# Reading a minibinder interface, swap by swap

The target is a bacterial Thoeris anti-defense 2-like domain-containing protein.

Target sequence: MKEMTFGGALEALKAGKKVARTGWNGKGMYLYLADGKLLTQEIGDGSYPFTDSIVMKTADNRYCIGWLASQTDMLAEDWCIVK

Starting binder sequence: SEDEEKRKLSPQAIKMGLTALRLLKKNLKEYAKKGDAAMVAKHLKNLALIVEDNGYTKKFDESFDKVEEYAEKKDFKKVEKYVDEMIKILEKAQ

The predicted pose of the binder on its target:
């Protein structure tokens, strides 16, 4: 498992990967990027288009659209790509 | 023959899931030509948001995982096979 900075995690998200912190201790949590242009084509109703959004898969198995990075998350160096 | 549902999908989720899968299928020749595994992955991430909230059926979920796996291997013939399987499953649920 290769640990990286938050900047590395952002590059991975933009490449369509899932990322997590090893410090989340296997709670099944991860982030991924939902592509707004595709989402607009997939579920749009002809109104305003969607932006890109970081989605968190929570420990209780829900998708939370819109993840807010804490300062601790941004400074962390234990980010990894997950399956 | 039986593909047991882990949960029911609403008619709207089925319709949106079909739209998402058909968009992926429509673009798949271009992605194959470019070797664009990242775009297939992006389609799957959106599909997961639309229809895979704790899974759907065993066969649907297995096909989803196969699309992910074969896209990373750039085996776009297999990608298409499992995209088609997911479409069939959702069409039967309509």
């Amino acid at each position: 498992m290769k640990e990286m900075t938050f900047g590395g995690a952002l590059e991975a998200l933009k490449a369509g990967k899932k990322v997590a912190r090893t410090g989340w201790n296997g709670k099944g949590m991860y982030l991924y990027l939902a592509d707004g242009k595709l989402l607009t084509q997939e579920i749009g109703d002809g109104s305003y288009p969607f932006t890109d959004s970081i989605v968190m898969k929570t420990a209780d198995n829900r998708y939370c659209i819109g993840w807010l990075a804490s300062q601790t998350d941004m400074l962390a160096e234990d980010w990894c790509i997950v399956k | 023959s039986e593909d047991e549902e882990k949960r029911k999908l609403s008619p709207q989720a089925i319709k949106m899931g079909l739209t998402a899968l058909r968009l992926l299928k429509k673009n798949l020749k271009e992605y194959a030509k470019k070797g664009d595994a990242a775009m297939v992955a992006k389609h799957l991430k959106n599909l997961a948001l639309i229809v895979e909230d704790n899974g759907y059926t065993k066969k649907f979920d297995e096909s989803f995982d196969k699309v992910e796996e074969y896209a990373e291997k750039k085996d776009f013939k297999k990608v298409e096979k499992y995209v088609d399987e997911m479409i069939k499953i959702l069409e039967k649920a309509q």

All structures and effects here are computed, so each verdict comes from a prediction of the complex and none from an experiment.

## The binder's second helix

Problem: The starting binder is our first reference, the design a mutant has to beat. What does K42H, in its second helix, do?

Solution: It is predicted to diminish binding greatly. Binder Lys42 hydrogen-bonds to the backbone of target Lys14, and with histidine there the binder cannot be placed reliably. The shorter, mostly neutral ring probably cannot stand in for lysine's far-reaching amine.

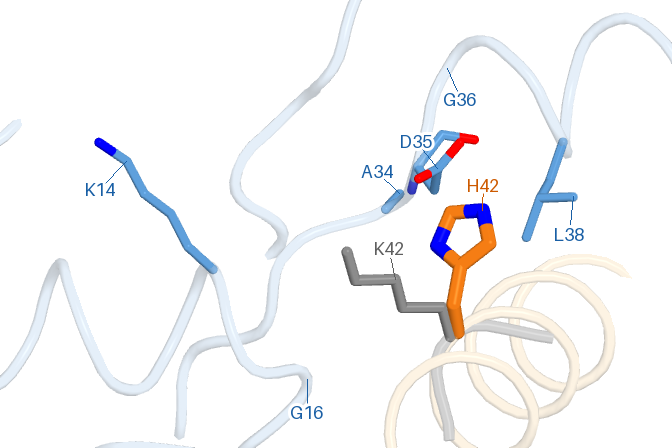
K42H is laid onto the reference pose, with the old side chain gray, the new one orange, and target residues including Lys14 and Asp35 blue. Throughout, dashed lines are the polar contacts of just the one model drawn; the text goes by what most predictions agree on, which may be fewer bonds.

Problem: Further along that helix, how does I50Y fare?

Solution: Predicted binding diminishes sharply. Binder Ile50 rests against target Glu42 and Ile43, whereas the mutant finds no dependable binding position. Tyrosine may be too bulky for a spot that accommodates a compact, branched side chain.

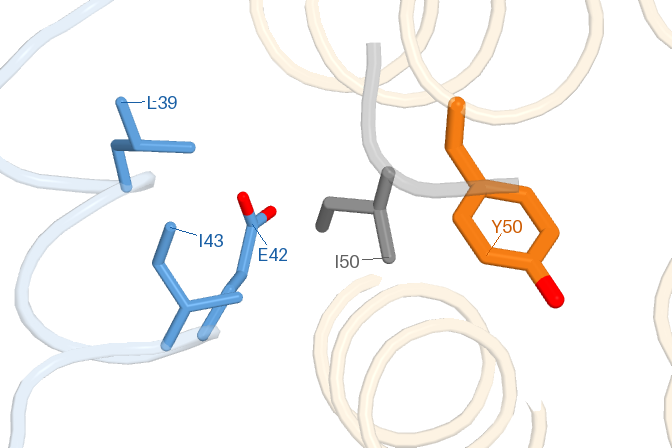
I50Y is overlaid on the reference pose beside target Leu39, Glu42 and Ile43.

Problem: What follows from H43K, which trades a ring for a flexible, charged chain?

Solution: This swap is also predicted to diminish binding severely. Binder His43 lies against target Leu38, and the lysine mutant yields no trustworthy complex. A full charge may be poorly tolerated beside that nonpolar residue.

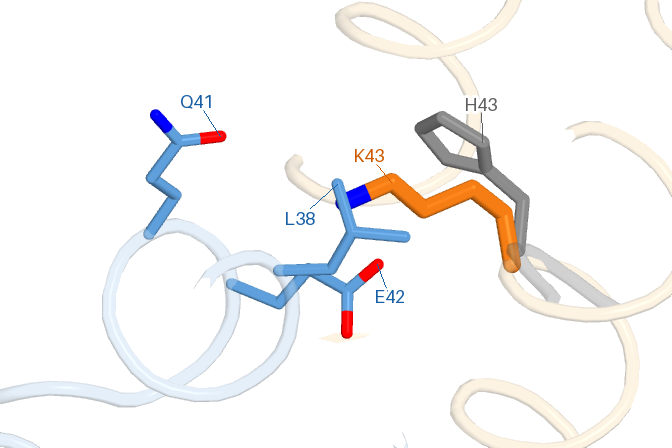
H43K is superimposed on the reference pose near target Leu38, Gln41 and Glu42.

## Around the target's Ala15 and Leu38

Problem: A41L enlarges a nonpolar side chain in the second helix. What is the effect?

Solution: It is predicted to boost binding, and this mutant becomes the reference. Binder Ala41 only grazes target Gly16, while leucine settles against both Gly16 and Lys17. Binder Lys42 also gains packing with target Lys14. The larger side chain seems to fill spare room along this loop.

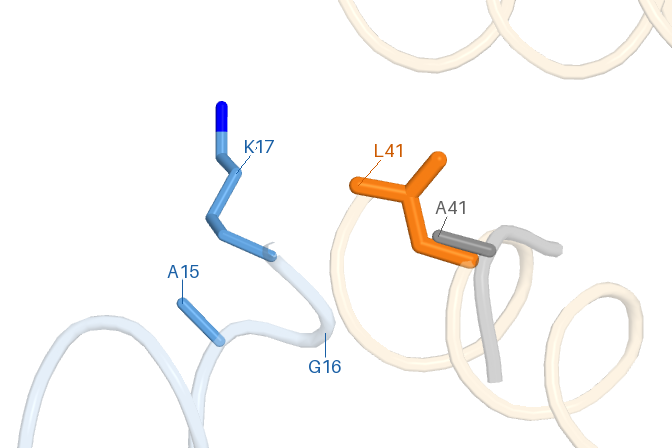
A41L is shown with target Ala15, Gly16 and Lys17.

Problem: One helical turn earlier, what does A38M do?

Solution: The swap diminishes predicted binding. Methionine meets target Ala15 just as alanine does, but binder Lys42 loses both its hydrogen bond and its packing with target Lys14. The added bulk may nudge this stretch of helix out of position.

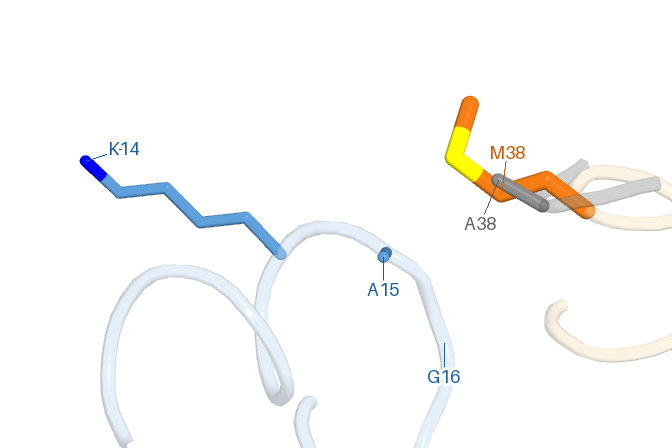
A38M appears beside target Lys14, Ala15 and Gly16.

Problem: In the binder's first helix, how does Y31L compare with the reference?

Solution: Binding is predicted to diminish. Binder Tyr31 brushes target Leu38, and leucine makes no lasting contact with the target. So faint a contact hardly explains the result, though the ring might also support the binder's own fold.

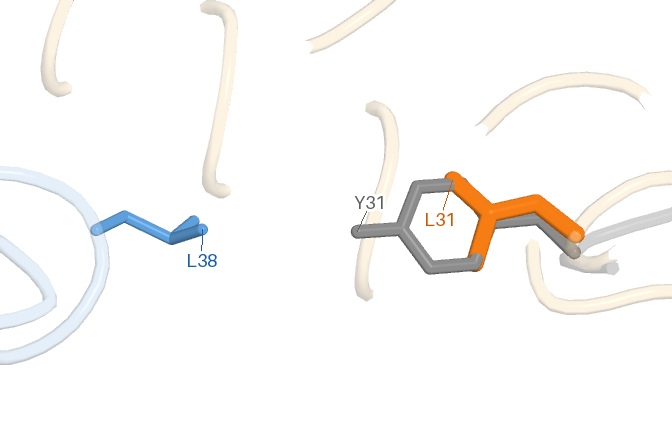
Y31L is drawn with target Leu38.

## Facing the target's strands

Problem: What happens when L49S puts a small polar residue in the second helix?

Solution: The mutant is predicted to diminish binding drastically. Binder Leu49 nestles among target Val55, Tyr63 and Ile65, and with serine the binder's placement becomes uncertain. This hydrophobic patch likely needs a sizeable nonpolar side chain to cover it.

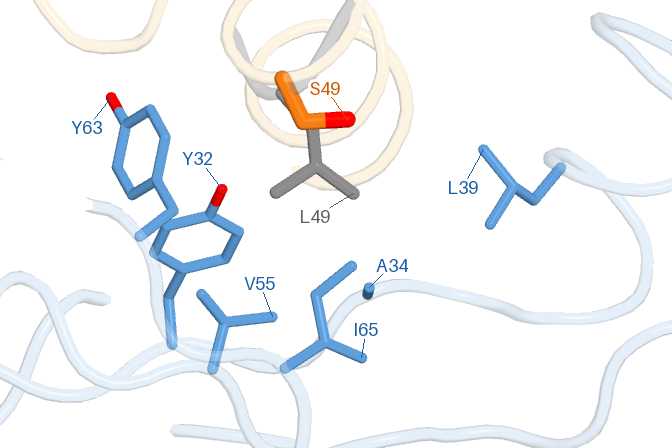
L49S is laid onto the reference pose among target residues including Val55, Tyr63 and Ile65.

Problem: K45R exchanges one positive residue for another in the same helix. What does it do?

Solution: It is predicted to boost binding greatly, and joins A41L in the reference. Like lysine, binder Arg45 hydrogen-bonds to the backbone of target Gly16, lies against Lys18 and Tyr32, and has a backbone hydrogen bond with Tyr32. It even brings its charge close to the like charge of target Lys18. These contacts do not explain the gain, although arginine's broad, flat tip may fit the surface better.

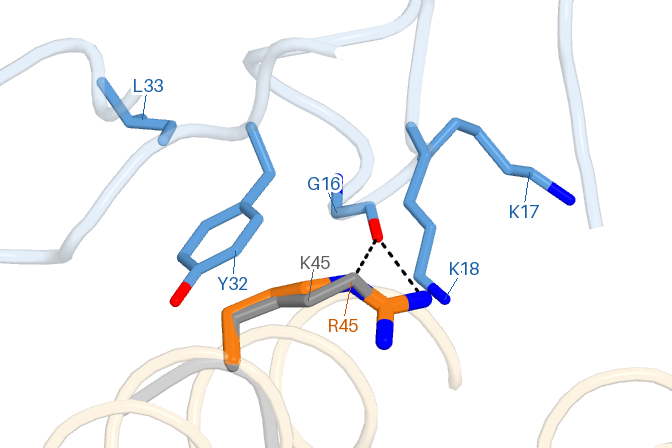
K45R is shown with target residues including Gly16, Lys18 and Tyr32.

## Along the target's Leu38 to Ile43 helix

Problem: How does the second helix respond to N46D, which keeps the shape but adds a charge?

Solution: Predicted binding diminishes steeply. Binder Asn46 hydrogen-bonds to the backbone of target Asp35 and to Glu42, while fitting against Leu39 and Glu42. The mutant has no convincing bound arrangement. Aspartate lacks the amide's hydrogen-bond donor and is probably repelled by these acidic neighbours.

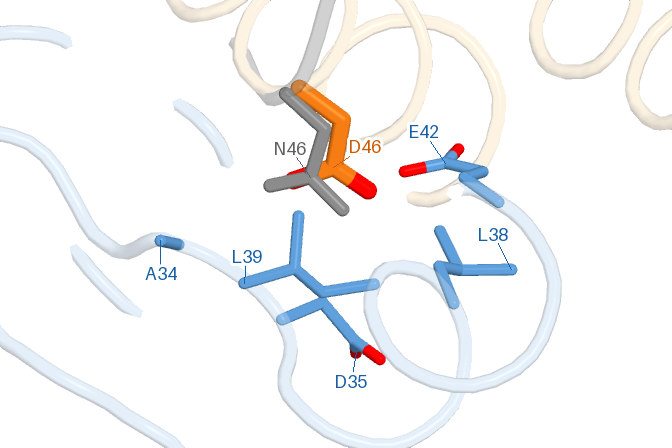
N46D is overlaid on the reference pose near target Asp35, Leu39 and Glu42.

Problem: What comes of shortening a first-helix side chain with L23V?

Solution: This is predicted to diminish binding. Binder Leu23 leans on target Gln41 and Glu42, whereas valine only skims Gln41. Nonpolar character alone appears insufficient without the length to reach the target helix.

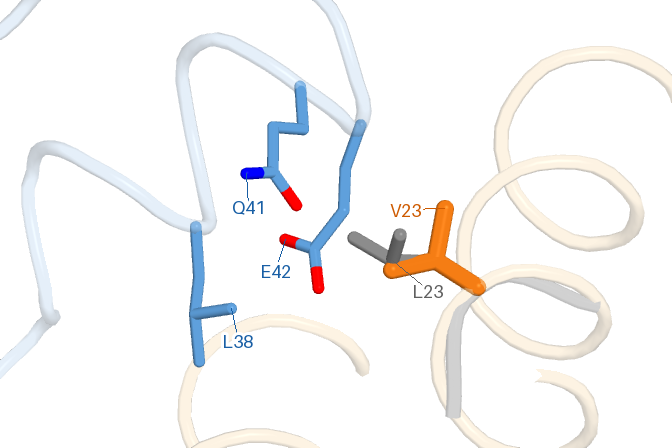
L23V is pictured with target Leu38, Gln41 and Glu42.

## Around the target's Tyr32 and Tyr63

Problem: N54K/F60L alters a binder loop and the third helix. What does the pair do?

Solution: Predicted binding is essentially unchanged, and the reference stays. Neither position keeps a consistent contact with the target before or after, which plausibly accounts for the indifference.

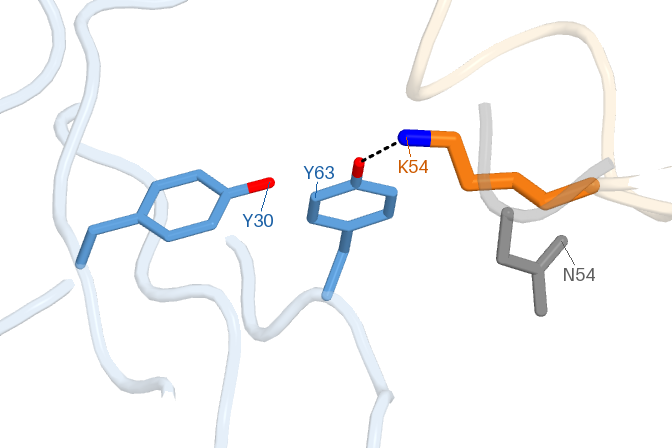
N54K is shown with target Tyr30 and Tyr63.

Problem: How does R45K/L49F, with both swaps in the second helix, fare?

Solution: Together they are predicted to diminish binding greatly. Binder Leu49 contacts target Tyr63 and Ile65 in this reference, and phenylalanine adds Ala34, Leu39 and Val55. Binder Lys45 keeps arginine's hydrogen bonds and packing partners. Elsewhere, binder Ala38 leaves target Ala15, and binder Lys42 loses its bond to the backbone of target Lys14.

Because R45K undoes a large predicted gain, it could account for the drop alone. Phenylalanine's wider contact does not rescue the mutant, but its separate effect is unknown.

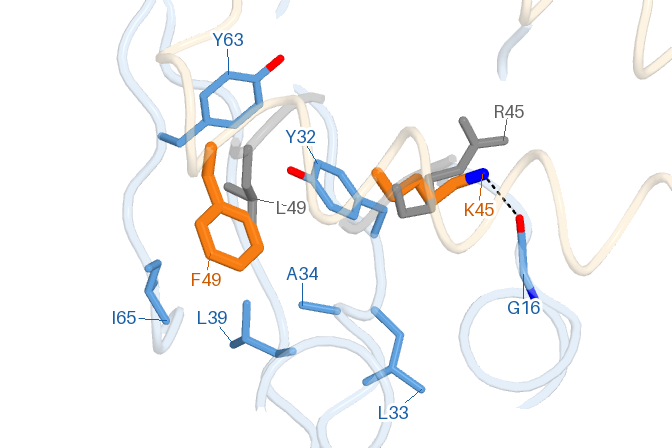
R45K/L49F is drawn with target residues including Gly16, Tyr32, Tyr63 and Ile65.

Problem: What is the result of A48T/E52L, in the second helix and the loop after it?

Solution: The pair leaves predicted binding about level and is not kept. Binder Ala48 lightly brushes target Tyr32 and Tyr63, while threonine hydrogen-bonds to Tyr32. However, binder Arg45 loses its backbone hydrogen bond with that same tyrosine, so the changes may cancel. Binder position 52 makes only glancing contact with target Tyr63 either way.

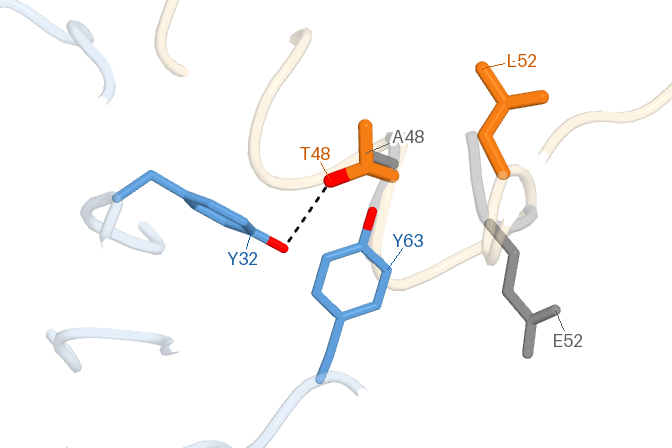
A48T/E52L appears beside target Tyr32 and Tyr63.

## The target's Lys17 and Lys18

Problem: M16H/D53E changes the first helix and the loop after the second. What happens?

Solution: The combination is predicted to boost binding, and both swaps enter the reference. Binder Asp53 only grazes target Lys18, Tyr30 and Tyr63, whereas the longer glutamate forms a salt bridge with Lys18 and a backbone hydrogen bond with Tyr63. Binder His16 sits against target Ile43 as methionine does, and binder Ile50 loses contact with target Glu42. The salt bridge is a plausible cause, but neither swap is tested alone.

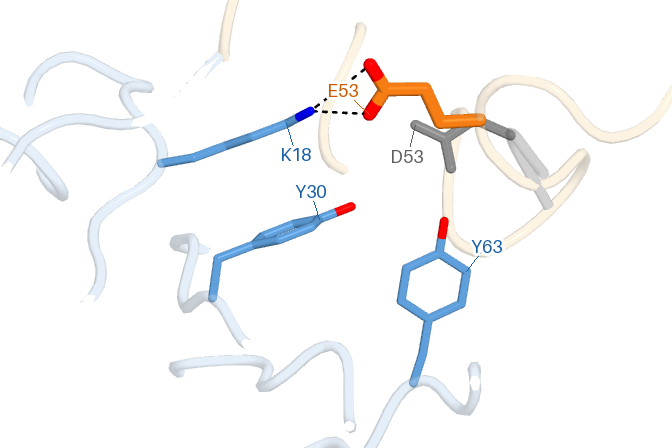
D53E is shown with target Lys18, Tyr30 and Tyr63.

Problem: What does reversing a charge in the third helix with E72K do?

Solution: It diminishes predicted binding. Binder Glu72 forms a salt bridge with target Lys17, while lysine merely skims target Lys83. Binder Ile50 regains target Glu42, but binder Leu23 loses it, binder Leu41 parts from target Lys17, and binder Glu53 loses its backbone bond with target Tyr63. Removing the charge pair may shift the whole binder.

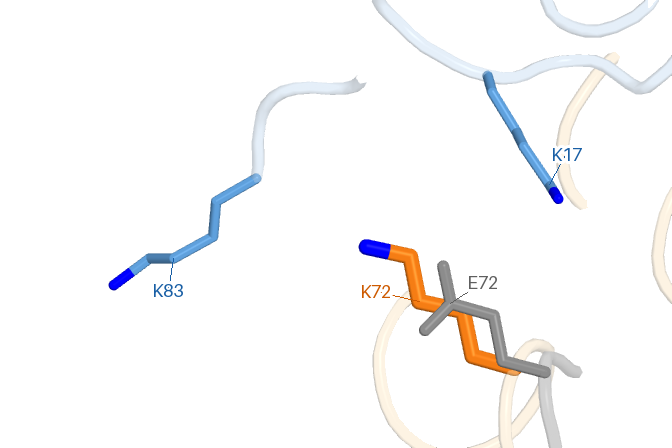
E72K is pictured with target Lys17 and Lys83.

## The second helix's contact face

Problem: How does L49K, with its long chain and charged tip, compare with the reference?

Solution: Binding is predicted to diminish sharply. Binder Leu49 now fits against target Tyr32, Val55 and Tyr63, but lysine scarcely reaches Tyr63. Hydrogen bonds from binder Arg45 to target Tyr32 and from binder Asn46 to target Asp35 disappear, as does packing between binder Ile50 and target Ile43. As with serine, a polar group seems ill suited to this patch, and burying a charge is especially costly.

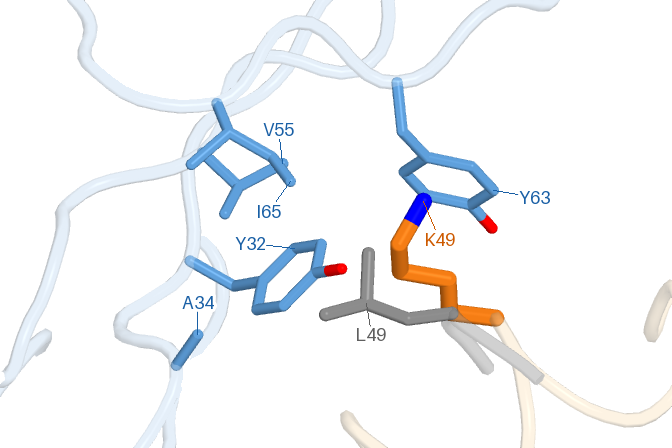
L49K is drawn among target residues including Tyr32, Val55 and Tyr63.

Problem: What does K42D, placing a short acidic residue in the same helix, do?

Solution: It is predicted to diminish binding severely. Binder Lys42 hydrogen-bonds to the backbone of target Lys14 and lies along Lys14 and Asp35, while the mutant cannot be positioned with any certainty. Like histidine, aspartate probably lacks the reach and positive charge this site favors, and it may also repel target Asp35.

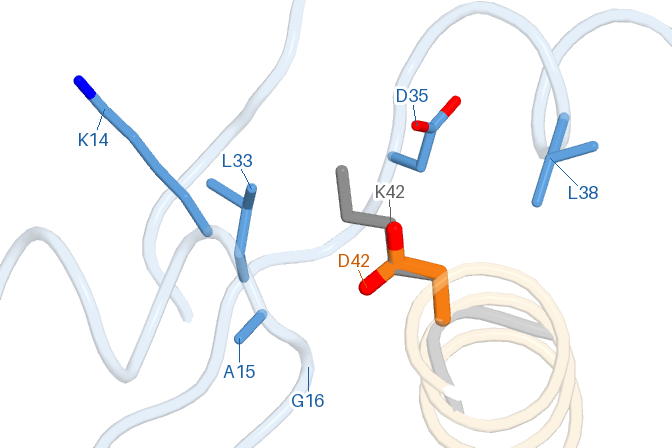
K42D is superimposed on the reference pose near target residues including Lys14 and Asp35.

## The whole interface

The best design carries M16H/A41L/K45R/D53E. It is predicted to bind far better than the starting binder, and its interface is modelled with confidence.

Best binder sequence: SEDEEKRKLSPQAIKHGLTALRLLKKNLKEYAKKGDAAMVLKHLRNLALIVEENGYTKKFDESFDKVEEYAEKKDFKKVEKYVDEMIKILEKAQ

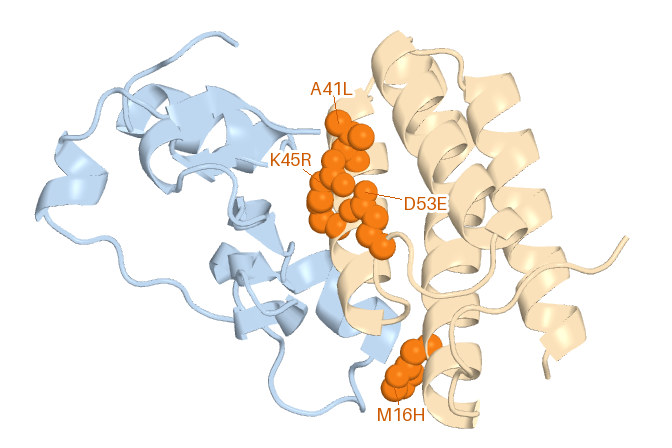
The whole complex shows the target in pale blue and the binder in pale orange, with the side chains changed by M16H/A41L/K45R/D53E as orange spheres.

The predictions favor an interface carried by the binder's second helix. Its polar positions are particular: lysine at 42 to reach the target backbone, arginine over lysine at 45, and a neutral amide at 46 beside target Asp35 and Glu42. Histidine is preferred to lysine at 43, against target Leu38. The favored nonpolar residues are leucine at 41 along the target's Gly16 loop, leucine at 49 on its hydrophobic strand surface, and compact isoleucine at 50 by its Ile43.

Around that helix, the predictions favor leucine's reach at binder position 23, tyrosine at 31, and an acid at 72 facing target Lys17. Glutamate at 53, facing target Lys18, is supported only in company with histidine at 16. They disfavor extra bulk at binder positions 38 and 50, polar or charged side chains at 49, shorter replacements at 42, a negative charge at 46, and a positive one at 72.